The target was the YchJ family protein from Sessilibacter corallicola.

Target sequence: MPNSDRQGGPNLCPCGNNASYEECCQPLHLRQKSAQTAEQLMRSRFCAFVKEQWQYLLDTAHPKETAPNAIEELKNWSTTKTWGMLKILKTRQGKTNNDTGEVEFVAFYQEPSASSGSEAKPILHQHHEYSHFEKIDSHWMFTQGIAQEPIKVNRNEPCPCNSGKKAKKCCLA

Starting minibinder sequence: NRLERMREILREFSSKGFYMPLLASYAWEKYKETGDPSYVFEFAASLRKKNAEEAERKIREVLR

The predicted pose of the binder on its target:
């Protein structure tokens, strides 16, 4: 009997696709392949935050970031967080034959509680974004994002922190 | 009304850099939770100089 329990399976890509990192986002991070859709690019960029692939984030944004400390600031901010689930809410265009595309997503993360007290629980955050992508010189590129309001988290679904518990028994307890 | 005006500032400037939407959503959650405007000022400080100055000015107007 094949193992049909794919939740918690080994080495799944952080982007949420049902494939290993080595088969999914790593070839993009290594520049061995290019994203074929806006959604694939968006997922690979989220995975870049998880895998600390900072140059990949710069290389896949247009126009090029010119602030001298942009990547260092982002790195310092992001590495203090624990990244959780990525949920794709909606896509518009962004297929292989399109020249533009939009992806609406929520990325979840936790941060350590601010301070003293060993009883402080990690704080669950969400980043809800509507992102615009363009195919430039045959490569999908991130061009703009607009932060959106937090979505309601379903208490009876797996916790978006990736603990394996229901949200009501984990971050929403 | 202060809360809504602050949200509009964060939304306006979140398009001003590839990681600014992320920083905007973080600043909003912290400001909404704590009432501490330092989080919104930290967001503004991450913008390029011209945008940072404009965002900071608008933030101060909301707090006045």
């Amino acid at each position: 009997m094949p193992n049909s329990d794919r939740q918690g399976g080994p080495n799944l890509c952080p982007c949420g696709n049902n494939a290993s990192y080595e088969e999914c986002c790593q070839p993009l991070h290594l520049r061995q392949k290019s994203a074929q859709t806006a959604e694939q690019l968006m997922r690979s960029r989220f995975c870049a935050f998880v895998k600390e692939q900072w140059q990949y984030l710069l290389d896949t944004a247009h126009p090029k970031e010119t602030a001298p400390n942009a990547i260092e600031e982002l790195k310092n901010w992001s590495t203090t967080k624990t990244w959780g689930m990525l949920k794709i809410l909606k896509t518009r265009q962004g297929k292989t034959n399109n020249d533009t595309g939009e992806v609406e997503f929520v990325a979840f993360y936790q941060e350590p509680s601010a301070s003293s007290g060993s009883e402080a629980k990690p704080i669950l955050h969400q980043h809800h974004e509507y992102s615009h992508f363009e195919k430039i010189d045959s490569h999908w590129m991130f061009t703009q994002g607009i932060a959106q309001e937090p979505i309601k988290v379903n208490r009876n679904e797996p916790c978006p922190c990736n603990s394996g518990k229901k949200a009501k028994k984990c971050c929403l307890a | 009304n202060r809360l809504e005006r602050m949200r509009e500032i964060l939304r306006e400037f979140s398009s001003k850099g590839f990681y600014m939407p992320l920083l905007a959503s973080y600043a909003w959650e912290k400001y909404k939770e704590t009432g501490d405007p330092s989080y919104v000022f930290e967001f503004a400080a991450s913008l390029r100089k011209k945008n940072a100055e404009e965002a900071e000015r608008k933030i101060r107007e909301v707090l006045r």

Every structure and every statement about binding here came from computation, not from experiment.

## Trial 1: S15G/P21A/L22P

The mutations S15G/P21A/L22P made predicted binding much weaker than in the starting design, and the variant could not be placed reliably. In the binder, Ser15 had touched target Gln144, Pro21 had lain against target Glu129, Gly145 and Ala147, and Leu22 had sat among target Phe49, Trp77, Trp83 and His127. Glycine and proline can destabilize helices, but the individual effects were not separable.

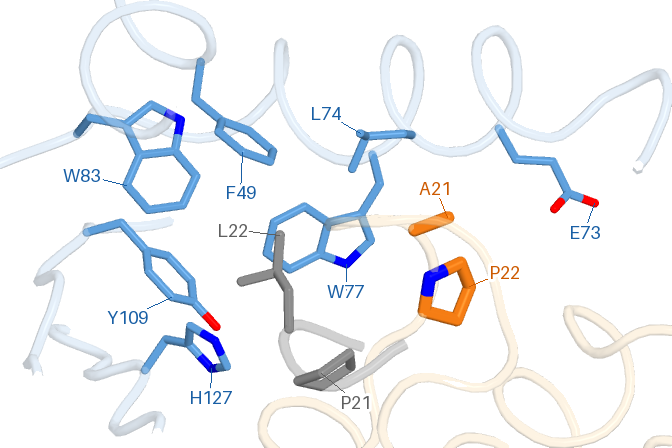
L22P/P21A overlaid on the earlier pose near target Phe49, Trp77, Trp83 and His127, with old side chains gray, new ones orange and target residues blue. Each close-up shows one of several predicted models, with close polar atoms joined by dashes; the description keeps to bonds found in a majority of the models.

## Trial 2: R7E

With R7E, predicted binding was far weaker, and no dependable binding position emerged. Arg7, in the binder's first helix, had formed a salt bridge with target Glu149. Reversing the charge probably replaced that attraction with repulsion.

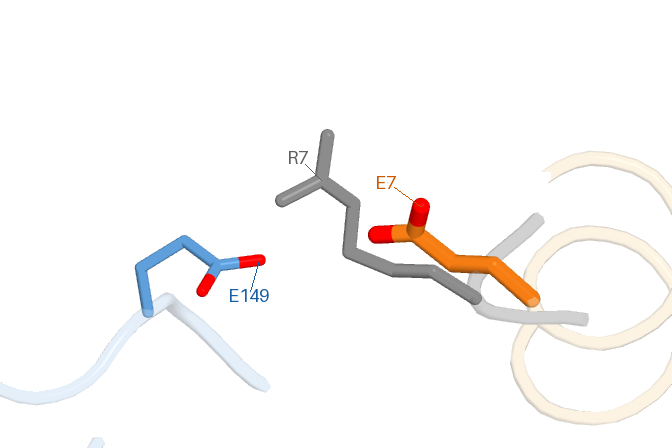
R7E beside target Glu149.

## Trial 3: L22M

Predicted binding was also much weaker after L22M. Methionine, in the binder's second helix, met target Phe49, Trp77, Trp83 and His127 just as leucine had, so the contacts did not explain the loss. Its more flexible chain may have fitted this aromatic pocket less snugly.

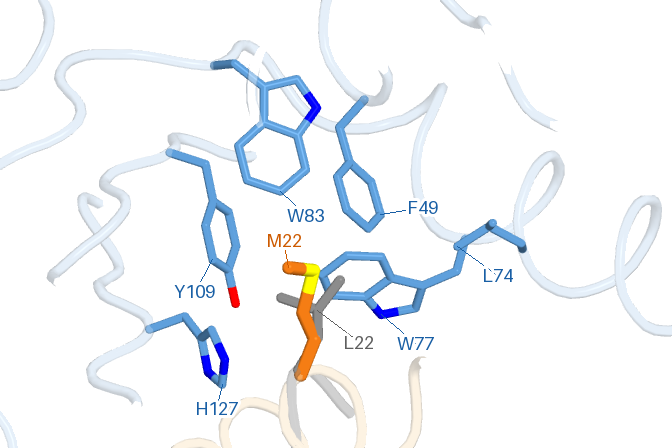
L22M among target Phe49, Trp77, Trp83 and His127.

## Trial 4: R7F/R11K/G17R

R7F/R11K/G17R gave stronger predicted binding and became the best design so far. Binder Phe7 gave up the salt bridge to target Glu149 but lay along target Ala147, Gln148 and Glu149, while binder Lys11 rested on target Ile146, which arginine had only grazed. In the binder's loop, Arg17 leaned on target Glu65 and formed a salt bridge with target Glu73, beyond the reach of glycine.

Elsewhere, binder Trp28 and Glu33 gained contact with target Pro150 and Ile123, respectively, although binder Glu8 came near the like-charged target Glu149. Added packing and the new charge pair plausibly helped, but no single mutation could be credited.

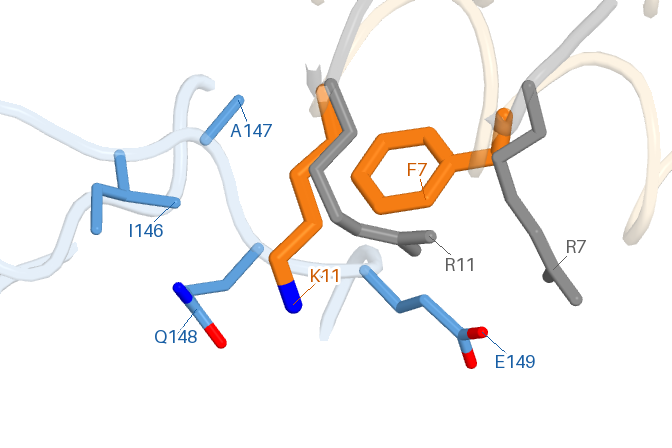
R7F/R11K along target Ile146, Ala147, Gln148 and Glu149.

## Trial 5: Y26D

Y26D left predicted binding much weaker than in the best design so far, with the binder's placement uncertain. Tyr26, in its second helix, had rested against target Trp77, Lys81 and Tyr109 and hydrogen-bonded to target Glu111. Aspartate probably failed to cover that surface while bringing a negative charge toward the glutamate.

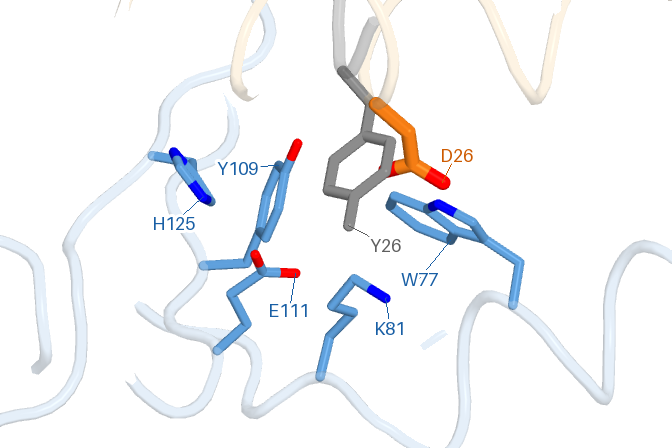
Y26D overlaid on the earlier pose near target Trp77, Lys81, Tyr109 and Glu111.

## Trial 6: F7Y/E29I/E33K

The combination F7Y/E29I/E33K was predicted to bind far more weakly and yielded no trustworthy complex. Binder Phe7 had covered target Ala147 to Glu149, and binder Glu29 had touched target His125 and hydrogen-bonded to the backbone of target Gln126, a bond unavailable to an isoleucine side chain. Lysine at binder position 33 might have relieved the old glutamate's repulsion from target Glu111, but any such benefit was hidden.

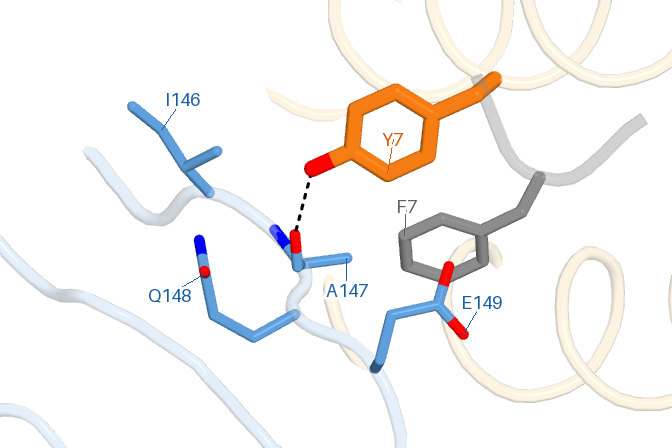
F7Y beside target Ile146, Ala147, Gln148 and Glu149.

## Trial 7: L22Y

Predicted binding became stronger with L22Y, which was carried forward into the new best design so far. Binder Tyr22 kept leucine's contacts with target Phe49, Trp77, Trp83 and His127 and also reached target Ala107. A larger, rigid ring probably filled the aromatic pocket more completely.

The surrounding interface adjusted too. Binder Ser14 gained a hydrogen bond to the backbone of target Ala147, and binder Ser15 touched target Gln144. Meanwhile, binder Phe7 left target Ala147, and binder Phe18 left target Leu58 and Leu74.

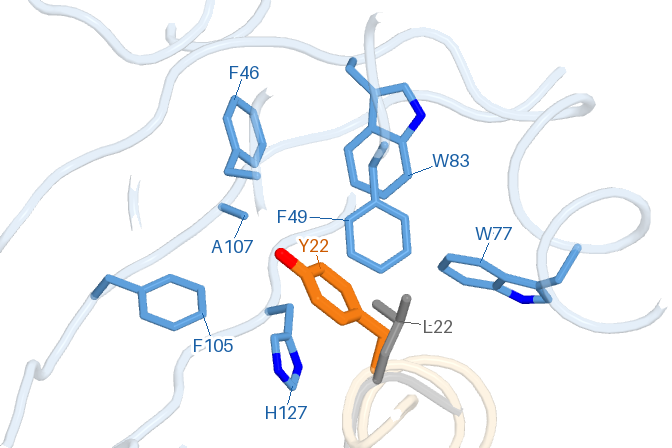
L22Y among target Phe49, Trp77, Trp83, Ala107 and His127.

## Trial 8: P21A

On its own, P21A made predicted binding much weaker. At the start of the binder's second helix, alanine kept proline's contacts with target Glu129 and Gly145, and added contact with target Ala147 and a backbone hydrogen bond to target His127. However, binder Phe18 shifted from target His62 and Pro63 toward target Leu57, Leu58 and Leu74. Proline's restricted backbone may have been holding the preceding loop in shape, which would matter more than the added contacts.

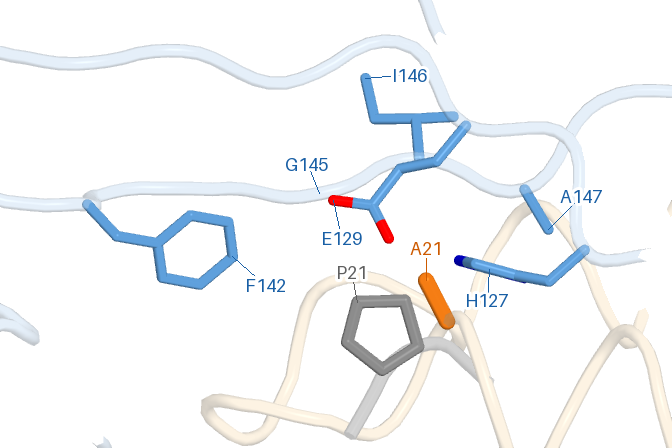
P21A near target His127, Glu129, Gly145 and Ala147.

## Trial 9: E29N

E29N left predicted binding essentially unchanged and was not retained. Asparagine, in the binder's second helix, still touched target His125 but lost glutamate's hydrogen bonds to that residue and to the backbone of target Gln126. Binder Glu33 gained a hydrogen bond to target His125, perhaps compensating.

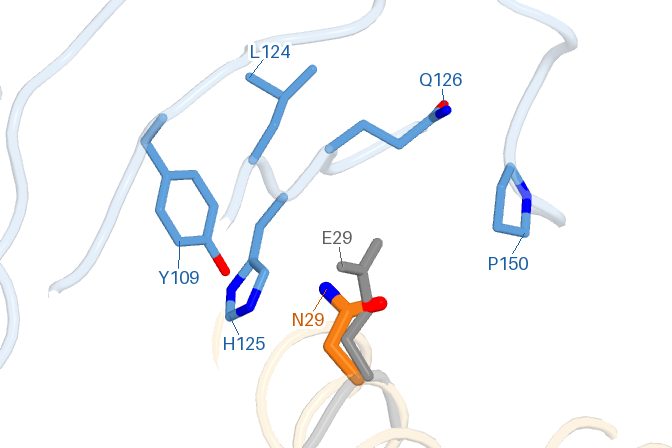
E29N beside target His125 and Gln126.

## Trial 10: P21A/Y22P/E29N

Much weaker binding was predicted for P21A/Y22P/E29N. Binder Pro22 touched target Trp77 and His127 but lost tyrosine's contacts with target Phe49, Trp83 and Ala107. Binder Ala21 added contacts with target Ile146 and Ala147, and binder Asn29 hydrogen-bonded to target Tyr109. The underfilled pocket probably contributed, although P21A alone had already caused a large loss.

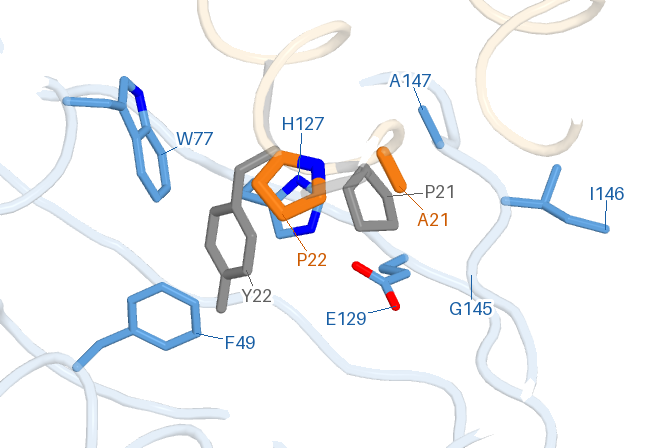
Y22P/P21A near target Phe49, Trp77, His127, Glu129 and Gly145.

## Trial 11: S25T

Predicted binding stayed about the same with S25T, and the binder's serine was kept. Threonine preserved the hydrogen bond from the second helix to target His127 and added a contact with target Ala147. Either small hydroxyl-bearing residue apparently sufficed, with no clear gain from the extra methyl group.

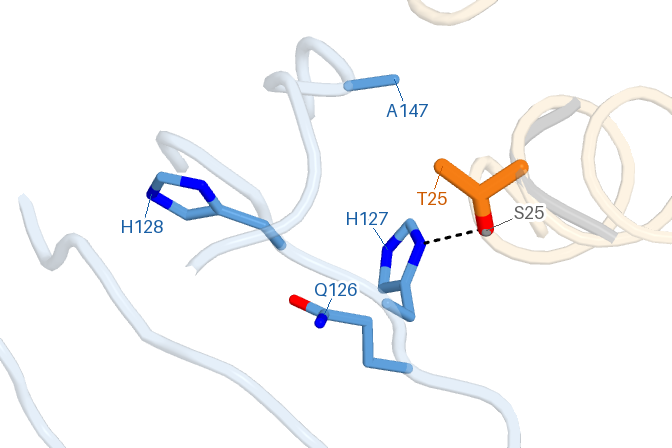
S25T beside target His127 and Ala147.

## Trial 12: K11E/Y22W/Y26W

K11E/Y22W/Y26W produced far weaker predicted binding. Binder Trp22 kept tyrosine's contacts and extended to target Phe46 and Phe105. Binder Trp26 still hydrogen-bonded to target Glu111 but lost contact with target Lys81, while binder Glu11 remained against target Ile146 with the opposite charge to lysine. The bulkier rings may have displaced the helix, or the added negative charge may have been unfavorable. Reaching more of the pocket did not ensure an improvement.

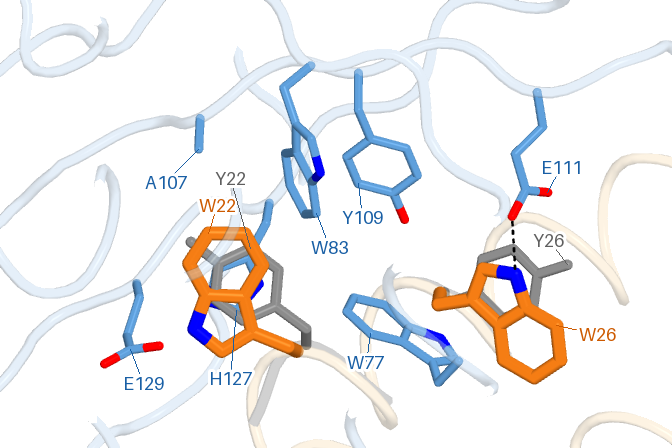
Y22W/Y26W near target Trp77, Trp83, Ala107, Tyr109, Glu111 and His127.

## Trial 13: R17L/F18M/Y26R

For R17L/F18M/Y26R, predicted binding was much weaker and the binding position was unresolved. Leucine could not reproduce the salt bridge between binder Arg17 and target Glu73. The other mutations removed binder rings: Phe18 from target Ala61, His62, Pro63 and Thr143, and Tyr26 from the patch around target Trp77 and Tyr109. Any of these losses could have mattered.

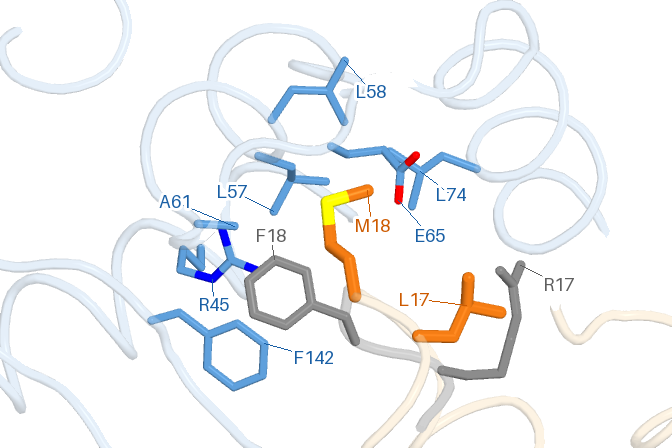
F18M/R17L near target Leu58, Ala61, Glu65 and Leu74.

## Trial 14: F7N/Y19I/E33L

Predicted binding was far weaker with F7N/Y19I/E33L, again without a reliable modelled complex. Tyr19, in the binder's loop, had contacted target Leu58, Glu65, Ala70 and Leu74 and hydrogen-bonded to target Glu73. Isoleucine offered neither its reach nor its hydroxyl. Binder Phe7 on target Gln148 and Glu149, and binder Glu33 on target Ile123, were replaced as well, leaving the cause uncertain.

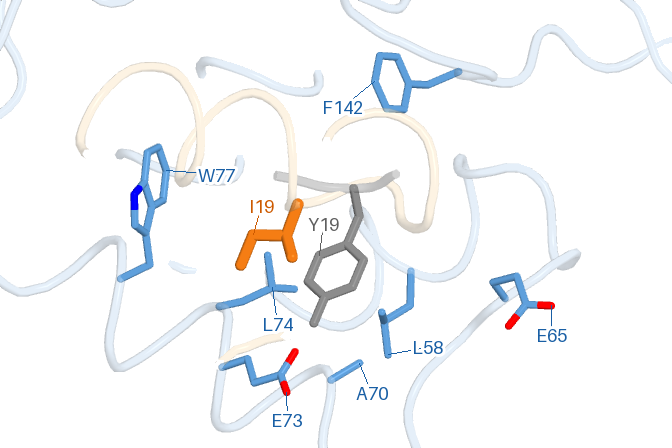
Y19I near target Leu58, Glu65, Ala70, Glu73 and Leu74.

## Trial 15: F7R/Y22L/R48G

The mutations F7R/Y22L/R48G led to much weaker predicted binding. Binder Arg7 restored the salt bridge to target Glu149 but did not touch target Gln148, and binder Leu22 fell short of target Ala107. Binder Gly48 made no persistent contact, where arginine had brushed target Glu65. The hydrogen bond from binder Ser14 to target Ala147 also disappeared. The result was consistent with tyrosine's advantage at position 22, though it did not isolate it.

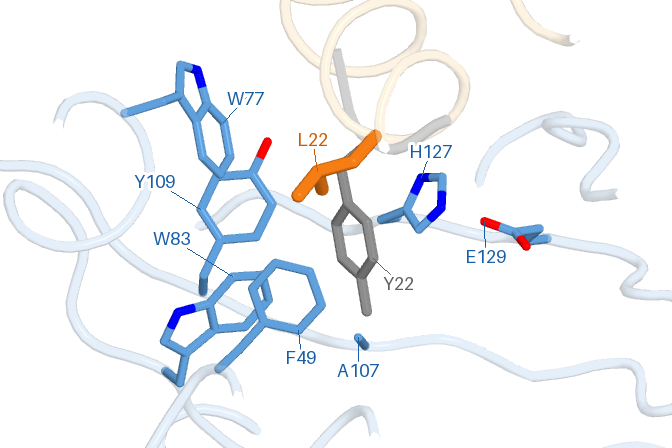
Y22L among target Phe49, Trp77, Trp83, Ala107 and His127.

## Trial 16: L23F

L23F was predicted to bind much more weakly. Like leucine, phenylalanine at this position in the binder's second helix touched only target Trp77. Binder Tyr22 now reached target Phe105, but binder Ser14 and Phe18 lost their packing against target Ala147 and His62, respectively. The extra bulk may have nudged the binder out of position, though these modest changes did not clearly account for so large a loss.

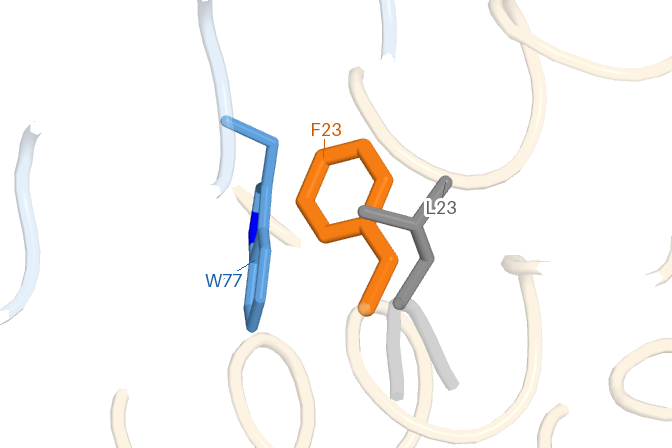
L23F beside target Trp77.

## Trial 17: F7S/Y22H/E33D

With F7S/Y22H/E33D, predicted binding was far weaker and no convincing placement was found. All the new binder side chains were smaller, probably reducing coverage of target Gln148 and Glu149 by position 7 and of target Ile123 by position 33. Histidine, being more polar than tyrosine, may also have suited the pocket between target Phe49, Trp77 and Trp83 poorly.

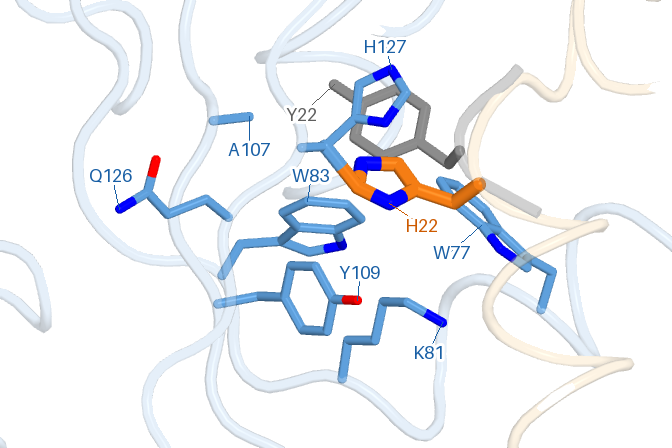
Y22H near target Trp77, Trp83, Ala107 and His127.

## Trial 18: M20L/E29N/K30R

M20L/E29N/K30R resulted in much weaker predicted binding. Met20, in the binder's loop, had reached target Phe49, Leu74 and Trp77, whereas leucine made no lasting contact. Binder Asn29 lost target His125 but kept the bond to the backbone of target Gln126. Binder Arg30 preserved lysine's salt bridge with target Glu111 and also touched target His125. Since E29N alone had been neutral, the lost methionine packing was a plausible cause, though M20L was not tested separately.

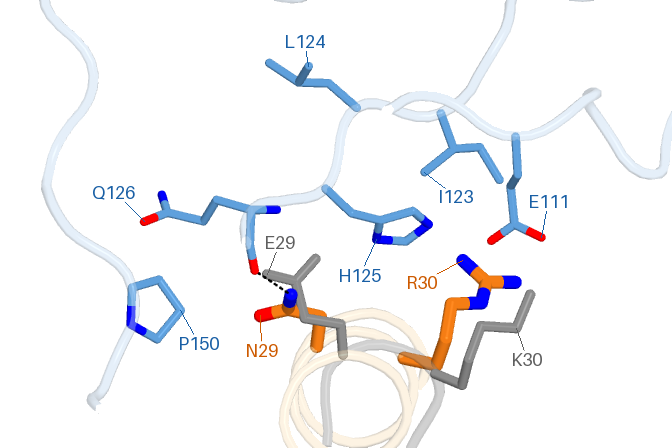
E29N/K30R near target Glu111, His125 and Gln126.

## The best design and the target's preferences

The best design overall came from trial 7 and carried R7F/R11K/G17R/L22Y. Its interface was modelled with confidence, and its predicted binding was much stronger than that of the starting design.

Final sequence: NRLERMFEILKEFSSKRFYMPYLASYAWEKYKETGDPSYVFEFAASLRKKNAEEAERKIREVLR

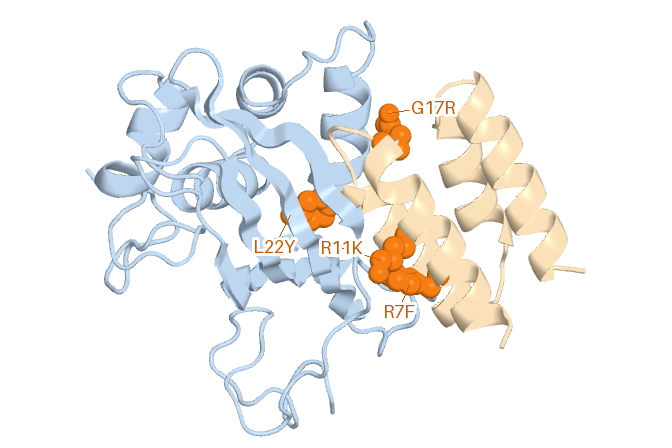
The final complex, with the target pale blue, the binder pale orange and side chains that differ from the start shown as orange spheres.

The predictions favored an interface centered on the binder's loop and second helix. The clearest preferences, each supported by a single mutation, were Tyr22 in the pocket of target Phe49, Trp77, Trp83, Ala107 and His127, rigid Pro21 before it, Leu23 against target Trp77, and Tyr26 bridging target Trp77, Tyr109 and Glu111. Binder position 25 accepted serine or threonine, and position 29 glutamate or asparagine.

Evidence from combined mutations was less direct. It favored retaining binder Phe18, Tyr19 and Met20 on the target's largely nonpolar surface, with binder Arg17 and Lys30 paired to target Glu73 and Glu111, respectively. In the binder's first helix, it supported Phe7 and Lys11 along target Ile146 to Glu149.

The predictions argued against acidic residues at binder positions 7 and 26, methionine at 22, alanine at 21 and phenylalanine at 23. They favored side chains matched in shape and charge to their site, since greater bulk or additional contacts often accompanied weaker predicted binding.